Designing a nanobody against a MaoC-like dehydratase domain

The target is the N-terminal of MaoC-like dehydratase domain-containing protein from Chloroflexota, possibly a single domain of it.

Target sequence: MNVLDAEIGQNYGPYELKFEDKNINDYINCVTFPENKEIYNEYLPPFLVIALALSNLIEEIQLFNIGLEAVHSGQEVTWNREIYSNEIIYAKGKLSSKKSIKKSLFLVFLVEYTDKKDEIVGSSVSKIILNEK

Starting nanobody, numbered sequentially along the chain: QVQLVQSGGGLVQAGGSLRLSCAASVRLSSIFAMGWYRQAPGKQRELVADIASGGSTYYADSGKGRFTISRDNAKNTVYLQMNRLKPEDTAVYYCHAILFLEPVYGAWGQGTQVTVSS

Predicted structure:
């Protein structure tokens, strides 16, 4: 089901975000010289966590497959604590607003981030505008 | 591949200002976020500031209130304005980019030395 059919309150995920994957580990370590790589329990970049969650959400809602131009118009984030590279974080999304204004569709997604104990570690708001091409 | 070209570093006296630039080889609309990390000798790298494609910004505590990140989509360039610089801001500053859909395959700039003298 794509986002055009979704109702306000529609849930997405949960998405399991792992940072021990070789690809994510390569990103985290790309500015670190090899001699220092053995001691990393590093803080993750805030927008990297959000980008991983949004990548999953974008795929689930088929955002680039619906024939409209998508513009990322707003992004907000609150972290209650730092997130370390050896953690698993779960992301749950919700469509919190869907408004049509002229030929544009304005969407707001809330994402809640939790740890393995189901404790909230942060939240983000992503604002997307869909326009006719 | 995405290439990031940095400019704008150098030597400045404490209390001074510098503006760092990072130009991308692709349109900024293809990039989820861009920003800077810094690494002082013998220290781990740390985030300084990021700006998302939607315009939202994030600032690490070390530069909050003194640093401003911005983007110019026409020039495919992101800027870091650093004011009221302190000797503790001395580091190599690295631009980075996070891509849409494949965020872990981002890009890093070559590094720019910033030195703040007493």
């Amino acid at each position: 089901m794509n986002v055009l059919d979704a109702e306000i309150g529609q849930n997405y995920g949960p998405y399991e975000l792992k940072f021990e994957d070789k690809n994510i580990n390569d990103y985290i370590n790309c500015v670190t010289f090899p001699e220092n790589k053995e001691i990393y329990n590093e803080y993750l970049p805030p927008f990297l966590v959000i980008a991983l969650a949004l990548s999953n959400l974008i795929e689930e809602i088929q955002l680039f497959n619906i024939g409209l131009e998508a513009v990322h118009s707003g992004q907000e984030v609150t972290w209650n604590r730092e997130i370390y590279s050896n953690e698993i974080i779960y992301a749950k999304g919700k469509l919190s607003s869907k408004k049509s204004i002229k030929k544009s569709l304005f969407l707001v997604f809330l994402v809640e981030y939790t740890d393995k104990k189901d404790e909230i570690v942060g939240s983000s708001v992503s604002k997307i505008i869909l326009n006719e091409k | 591949q995405v290439q990031l070209v940095q400019s704008g570093g150098g030597l400045v006296q404490a209390g001074g200002s510098l503006r760092l630039s990072c130009a991308a080889s692709v349109r900024l609309s293809s990039i989820f976020a861009m920003g800077w990390y810094r690494q002082a000798p013998g220290k781990q790298r740390e985030l300084v500031a990021d700006i998302a494609s939607g315009g939202s910004t994030y600032y690490a505590d070390s530069g909050k209130g003194r640093f401003t990140i911005s983007r110019d989509n026409a020039k495919n360039t992101v800027y870091l304005q650093m004011n009221r610089l302190k000797p503790e801001d001395t580091a190599v500053y690295y631009c980075h980019a996070i891509l849409f859909l494949e965020p872990v395959y981002g890009a890093w700039g070559q590094g720019t030395q910033v030195t703040v003298s007493s």

Nothing here has been tested at the bench: every structure and every change in binding is a model's prediction.

1. Problem: What happens when the binder takes histidine in place of Phe32, glutamate in place of Ser53, leucine in place of Pro103 and proline in place of Tyr105? Phe32 lies against target Phe47, Ile50, Ala51, Leu54 and His72, and Pro103 against target Ala51 and Leu52. Ser53 and Tyr105 hydrogen-bond to target His72 and Asn23, respectively.

Solution: Computed binding goes down sharply, and the model finds no reliable pose. Polar histidine may suit Phe32's greasy patch poorly, but no substitution is tested alone. The starting sequence remains the working design.

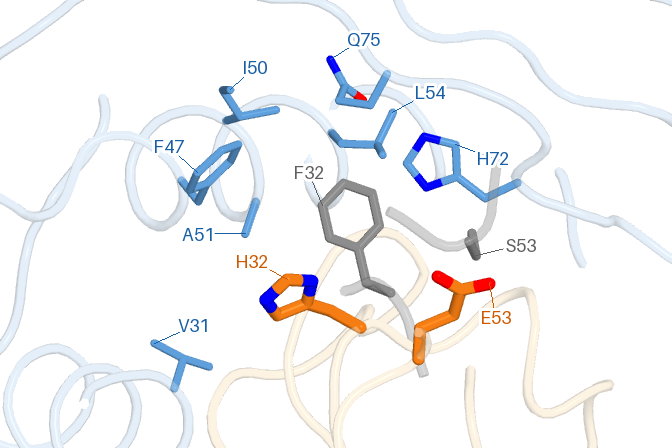
Binder His32 and Glu53 near target Phe47, Leu54 and His72, with old side chains gray, new ones orange and target residues blue. Dashes in these pictures mark polar contacts in a single prediction; the description keeps to bonds found in a majority of the models.

2. Problem: How does the binder fare with tyrosine in place of Phe32, asparagine in place of Ser56, leucine in place of Ile98 and phenylalanine in place of Leu101? Ser56 hydrogen-bonds to the target's Gln75 backbone, and Ile98 touches target Phe47 and Leu48. Leu101 meets target Phe64, and its backbone bonds to target Ser55.

Solution: The variant is far inferior by the score and cannot be placed with confidence. Tyrosine's hydroxyl could be awkward among nonpolar neighbours.

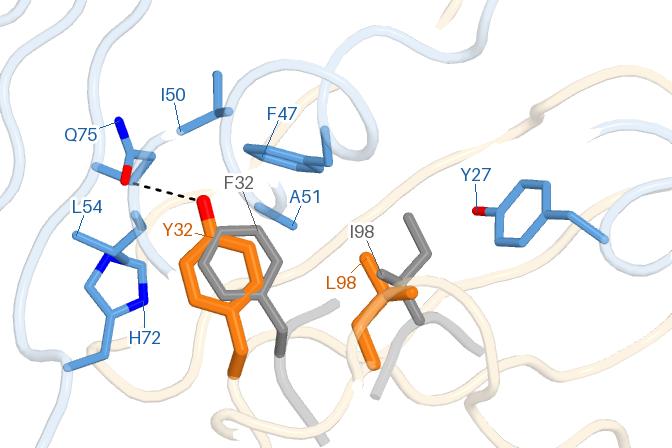
Binder Tyr32 and Leu98 near target Tyr27, Phe47 and Leu54.

3. Problem: What about arginine in place of Gly54, which grazes target strand residues His72 to Gly74, and leucine in place of Pro103, on the target's helix?

Solution: The modelled interaction gets much weaker, with no dependable pose. Arginine may crowd the strand, or CDR3 may need proline's rigidity.

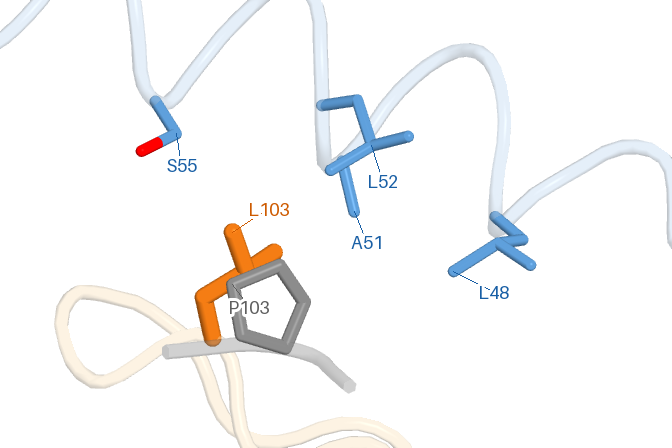
Binder Leu103 near target Ala51, Leu52 and Ser55.

4. Problem: What follows from leucine in place of Ile98, beside target Phe47 and Leu48, and tryptophan in place of Tyr105, the partner of target Asn23?

Solution: The variant is less likely to bind, by the model. Both substitutions keep their chemical class, so shape may matter, though the pose is too uncertain to tell.

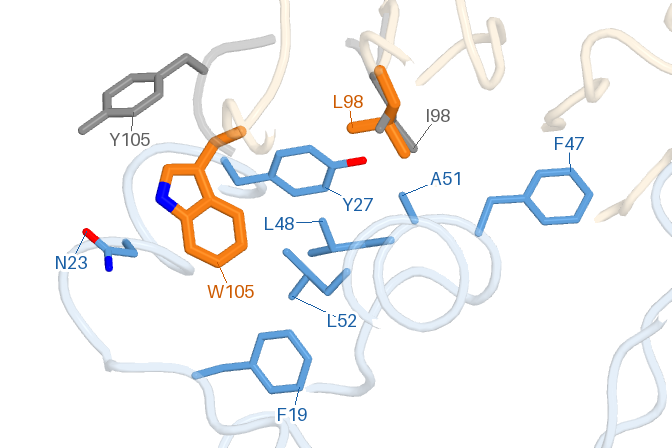
Binder Leu98 and Trp105 near target Asn23, Phe47 and Leu48.

5. Problem: What results from asparagine in place of Ser53, serine in place of Gly54, lysine in place of Leu101 and methionine in place of Pro103? The first pair sits by target His72, the second by target Phe64 and Ala51.

Solution: The modelled interface deteriorates. Asn53 and Ser54 hydrogen-bond to the target strand, and Met103 touches target Ala51 and Leu54. Lys101 still reaches Phe64 but lacks the bond to Ser55. Binder Tyr58 leaves target Phe47, Ile98 leaves target Leu48, and binder Asp61 nears the like-charged target Glu82. These costs may outweigh the new bonds.

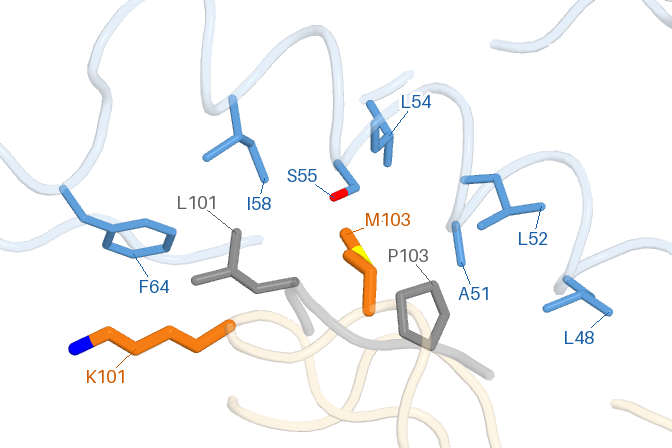
Binder Met103 and Lys101 near target Ala51, Leu54 and Phe64.

6. Problem: What is the effect of serine in place of Gly54, by target Gly74, and asparagine in place of Ser56, by target Gln75?

Solution: Computed binding goes down. Ser54 rests on Gly74 and Asn56 keeps the bond to Gln75, but CDR3 loses its bond to target Ser55 and some contact with target Asn23. The local contacts do not explain these distant losses.

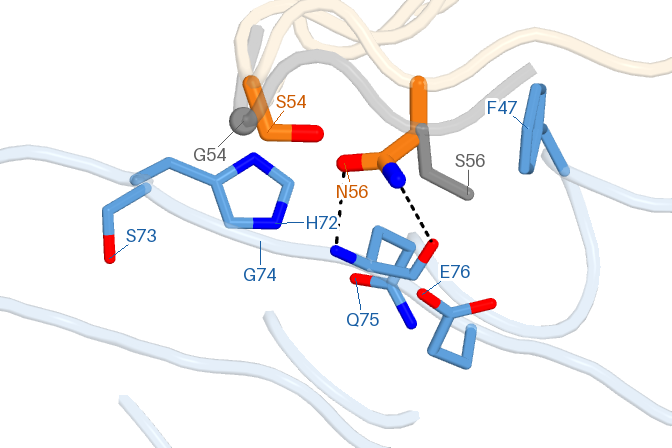
Binder Ser54 and Asn56 near target Gly74 and Gln75.

7. Problem: How does the binder do with histidine in place of Ser53, leucine in place of Ser56, methionine in place of Tyr58 and glutamine in place of Pro103? The serines bond to the target strand, Tyr58 covers target Pro46 and Phe47, and Pro103 touches target Ala51.

Solution: It is much less likely to bind, by the model, and finds no settled position. Losing both the aromatic ring and the proline may contribute.

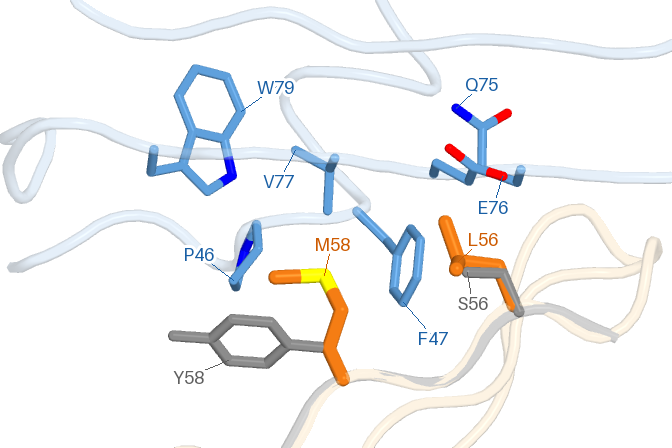
Binder Leu56 and Met58, laid onto the earlier design's pose, near target Pro46, Phe47 and Gln75.

8. Problem: What comes of leucine in place of Ala52, against target Phe47, and serine in place of Leu101, against target Phe64?

Solution: The modelled interface deteriorates badly, leaving no trustworthy pose. Leucine may not fit where alanine does, while serine offers Phe64 little surface.

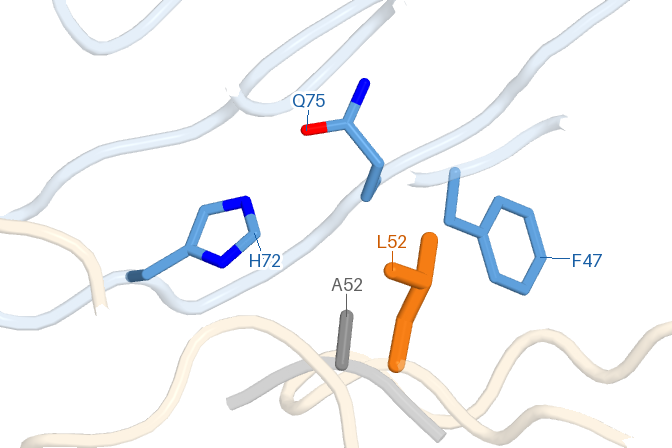
Binder Leu52 near target Phe47, His72 and Gln75.

9. Problem: What happens with threonine in place of Ser53, phenylalanine in place of Ser56, arginine in place of Tyr58 and phenylalanine in place of Leu101? The old residues meet target His72, Gln75, Phe47 and Phe64, respectively.

Solution: Computed binding goes down steeply, and placement is unreliable. Arginine's charge beside nonpolar Phe47 is one possible cause.

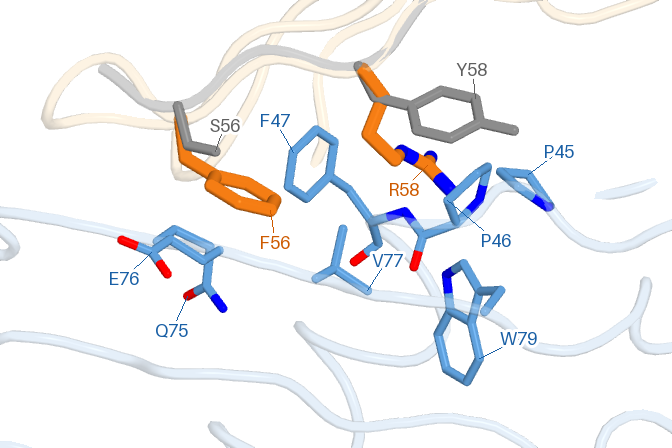
Binder Arg58 and Phe56, laid onto the earlier design's pose, near target Pro46, Phe47 and Val77.

10. Problem: What about serine in place of Gly54, phenylalanine in place of Leu101, lysine in place of Val104 and arginine in place of Tyr105? Gly54 borders the target strand, Leu101 meets target Phe64, Val104 touches target Asn23 and Ile24, and Tyr105 bonds to Asn23.

Solution: The modelled interaction gets weaker. Ser54 bonds to the target's Gln75 backbone, Phe101 keeps Phe64, and Lys104 lies on target Ile24 and Leu52. Arg105 holds nothing steadily. The lost bonds to target Asn23 and Ser55 probably count against it.

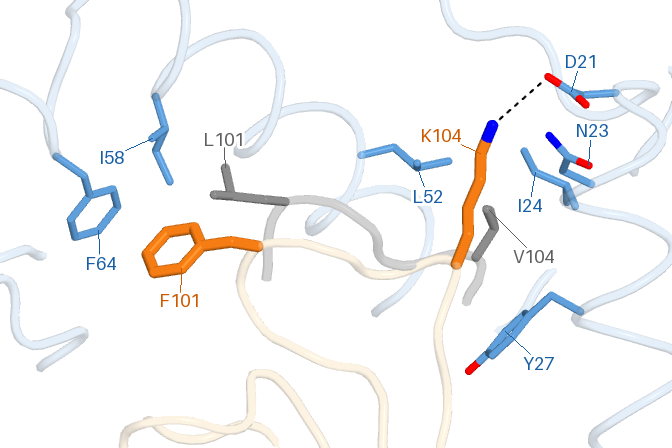
Binder Lys104 and Phe101 near target Ile24, Leu52 and Phe64.

11. Problem: What follows from isoleucine in place of Gly54, phenylalanine in place of Tyr58, glutamate in place of Ile98 and isoleucine in place of Phe100? Gly54 skirts the target strand, Tyr58 and Ile98 touch target Phe47, and Phe100 contacts target Ile58 and His72.

Solution: By the score, this variant is greatly inferior, and its pose is uncertain. Burying glutamate among hydrophobic residues would plausibly be costly.

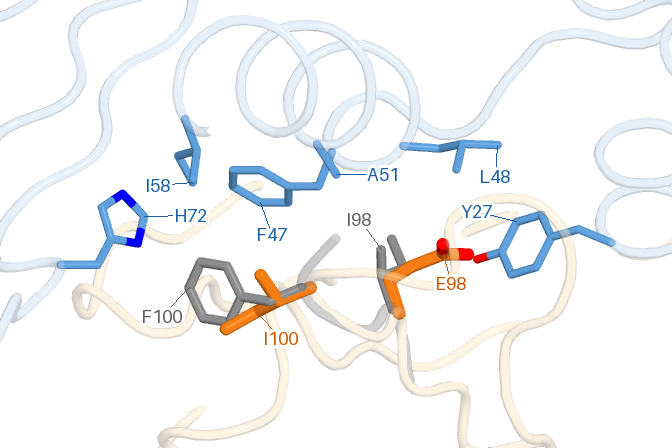
Binder Glu98 and Ile100, laid onto the earlier design's pose, near target Phe47, Leu48 and Ile58.

12. Problem: What results from serine in place of Gly54, asparagine in place of Ser56, lysine in place of Val104 and glycine in place of Tyr105? The first pair faces the target strand, the second target Asn23.

Solution: The modelled interaction gets far weaker, with no credible pose. The first pair alone costs less in variant 6, which suggests that the CDR3 pair adds to the loss.

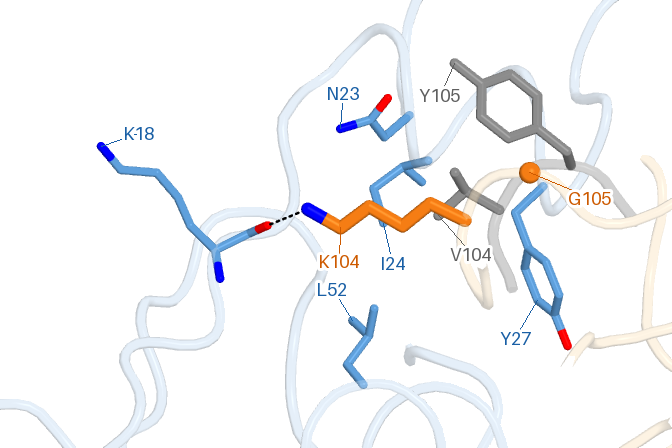
Binder Lys104 and Gly105 near target Asn23, Ile24 and Tyr27.

13. Problem: How does the binder fare with leucine in place of Ala52, valine in place of Ser56, phenylalanine in place of Tyr58 and valine in place of Ile98? Ser56 bonds to target Gln75, and the others surround target Phe47.

Solution: Binding is far less likely, by the model, which cannot settle on a pose. The fit around Phe47 may depend on shape as well as hydrophobicity.

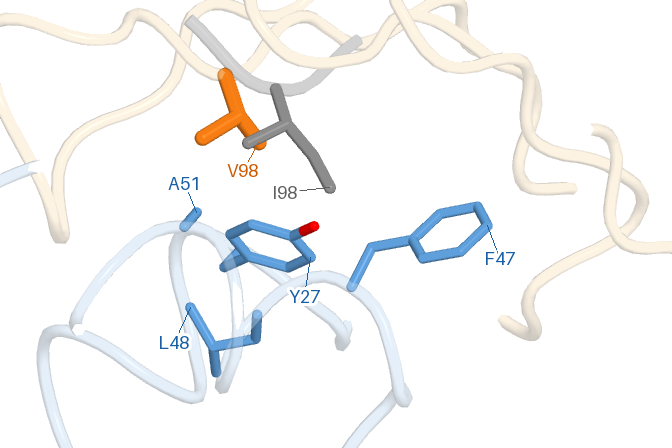
Binder Val98 near target Tyr27, Phe47 and Leu48.

14. Problem: What comes of tyrosine in place of Phe32, glutamate in place of Asp50, tryptophan in place of Ala52 and tyrosine in place of Leu101? Leu101 touches target Phe64, and the rest touch target Phe47.

Solution: The modelled interface deteriorates severely, and no convincing pose emerges. Every side chain grows, so crowding is plausible, especially at binder position 52.

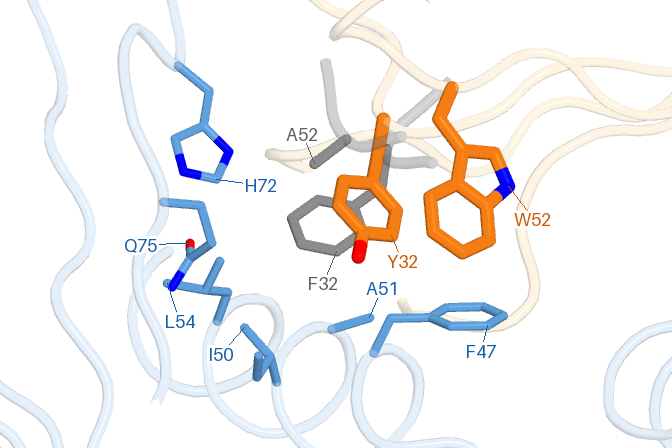
Binder Tyr32 and Trp52 near target Phe47, Ile50 and His72.

15. Problem: What is the effect of serine in place of Gly54, at the edge of the target strand, and methionine in place of Ser56, which bonds to target Gln75?

Solution: Computed binding goes up, and this becomes the working design. Ser54 rests on target His72, Gly74 and Gln75. Met56 gives up the hydrogen bond but spans target Phe47, Gln75, Glu76 and Val77. Variant 6 differs only by having asparagine here, so methionine's flexible, nonpolar reach probably makes the difference.

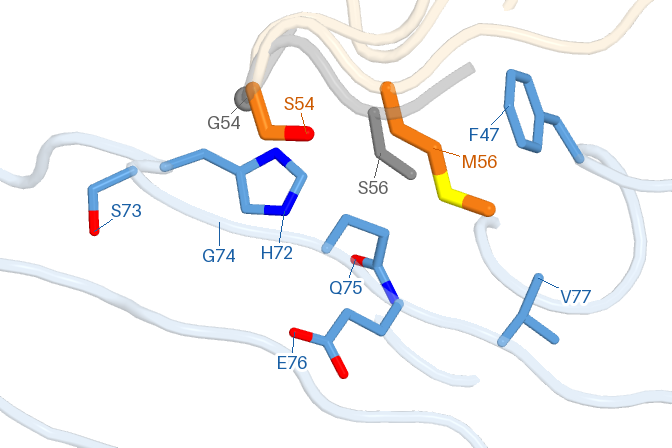
Binder Met56 and Ser54 near target Phe47, Gly74, Gln75 and Val77.

16. Problem: What happens with tyrosine in place of Ala52 and glutamine in place of Met56, both of which touch target Phe47?

Solution: The variant is far inferior to the working design by the score, with no secure pose, so Ala52 and Met56 stay. Tyrosine may be too bulky, and glutamine too polar.

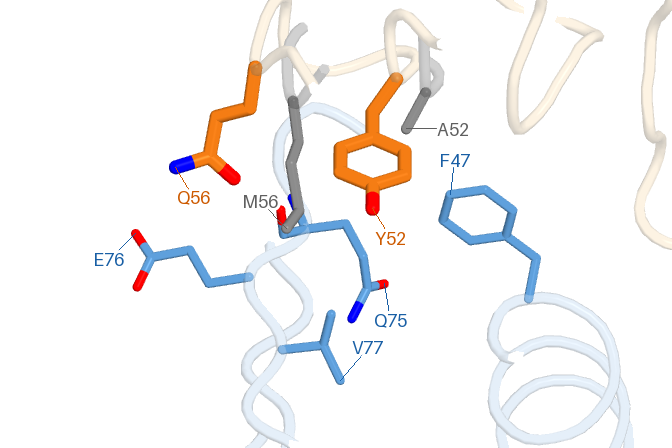
Binder Gln56 and Tyr52 near target Phe47, Gln75 and Val77.

17. Problem: What about glutamate in place of Asp50, valine in place of Thr57, histidine in place of Tyr58 and leucine in place of Val104? Asp50 and Tyr58 contact target Phe47, Thr57 only brushes it, and Val104 now touches target Asn23, Ile24 and Tyr27.

Solution: The modelled interface improves, and all of these substitutions are kept. Glu50, Val57 and His58 preserve the old contacts, while Leu104 reaches target Phe19, Asn23, Leu48 and Leu52. Binder Gln44 gains a bond to the target's Tyr40 backbone, and binder Ala33 leaves Phe47. Leucine may fill a hydrophobic patch better, though its share is not isolated.

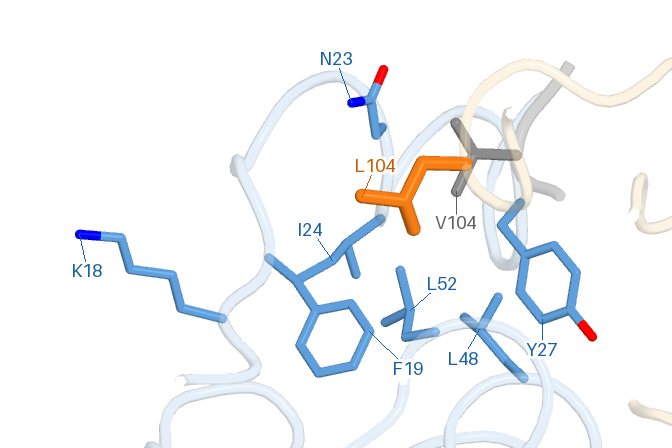
Binder Leu104 near target Phe19, Asn23, Leu48 and Leu52.

The best design combines the substitutions of variants 15 and 17. It is far superior to the start by the score, and its predicted interface is moderately confident.

Final sequence: QVQLVQSGGGLVQAGGSLRLSCAASVRLSSIFAMGWYRQAPGKQRELVAEIASSGMVHYADSGKGRFTISRDNAKNTVYLQMNRLKPEDTAVYYCHAILFLEPLYGAWGQGTQVTVSS

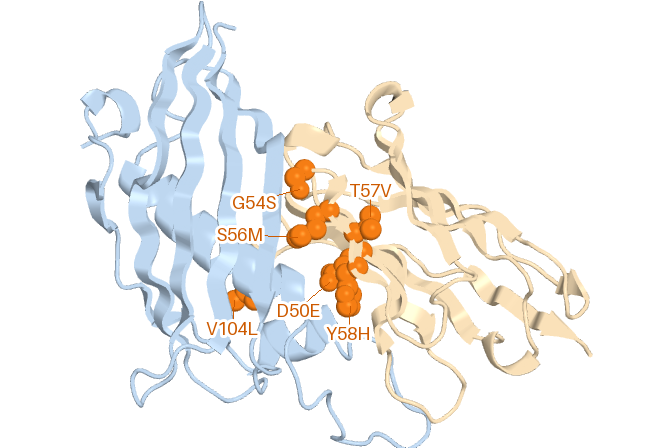
The final complex, with the target pale blue, the binder pale orange and side chains that differ from the start as orange spheres.

The predictions favor a close fit around target Phe47 and its helix, carried by the binder's aromatic Phe32, small Ala52, branched Ile98, rigid Pro103 and a ring at position 58. Along the target strand from His72 to Val77, they favor small polar serines at binder positions 53 and 54 and methionine at 56. Hydrophobic Phe100, Leu101 and Leu104 cover target Ile58, Phe64 and the patch around Phe19, while framework Trp108 rests on target Tyr27.

The predictions disfavor bulk at binder position 52, charge at 98, 101 or 104, and replacing Phe32, Ile98, Pro103 or Tyr105. Each of these changes appears only alongside others, so the cautions are inferences.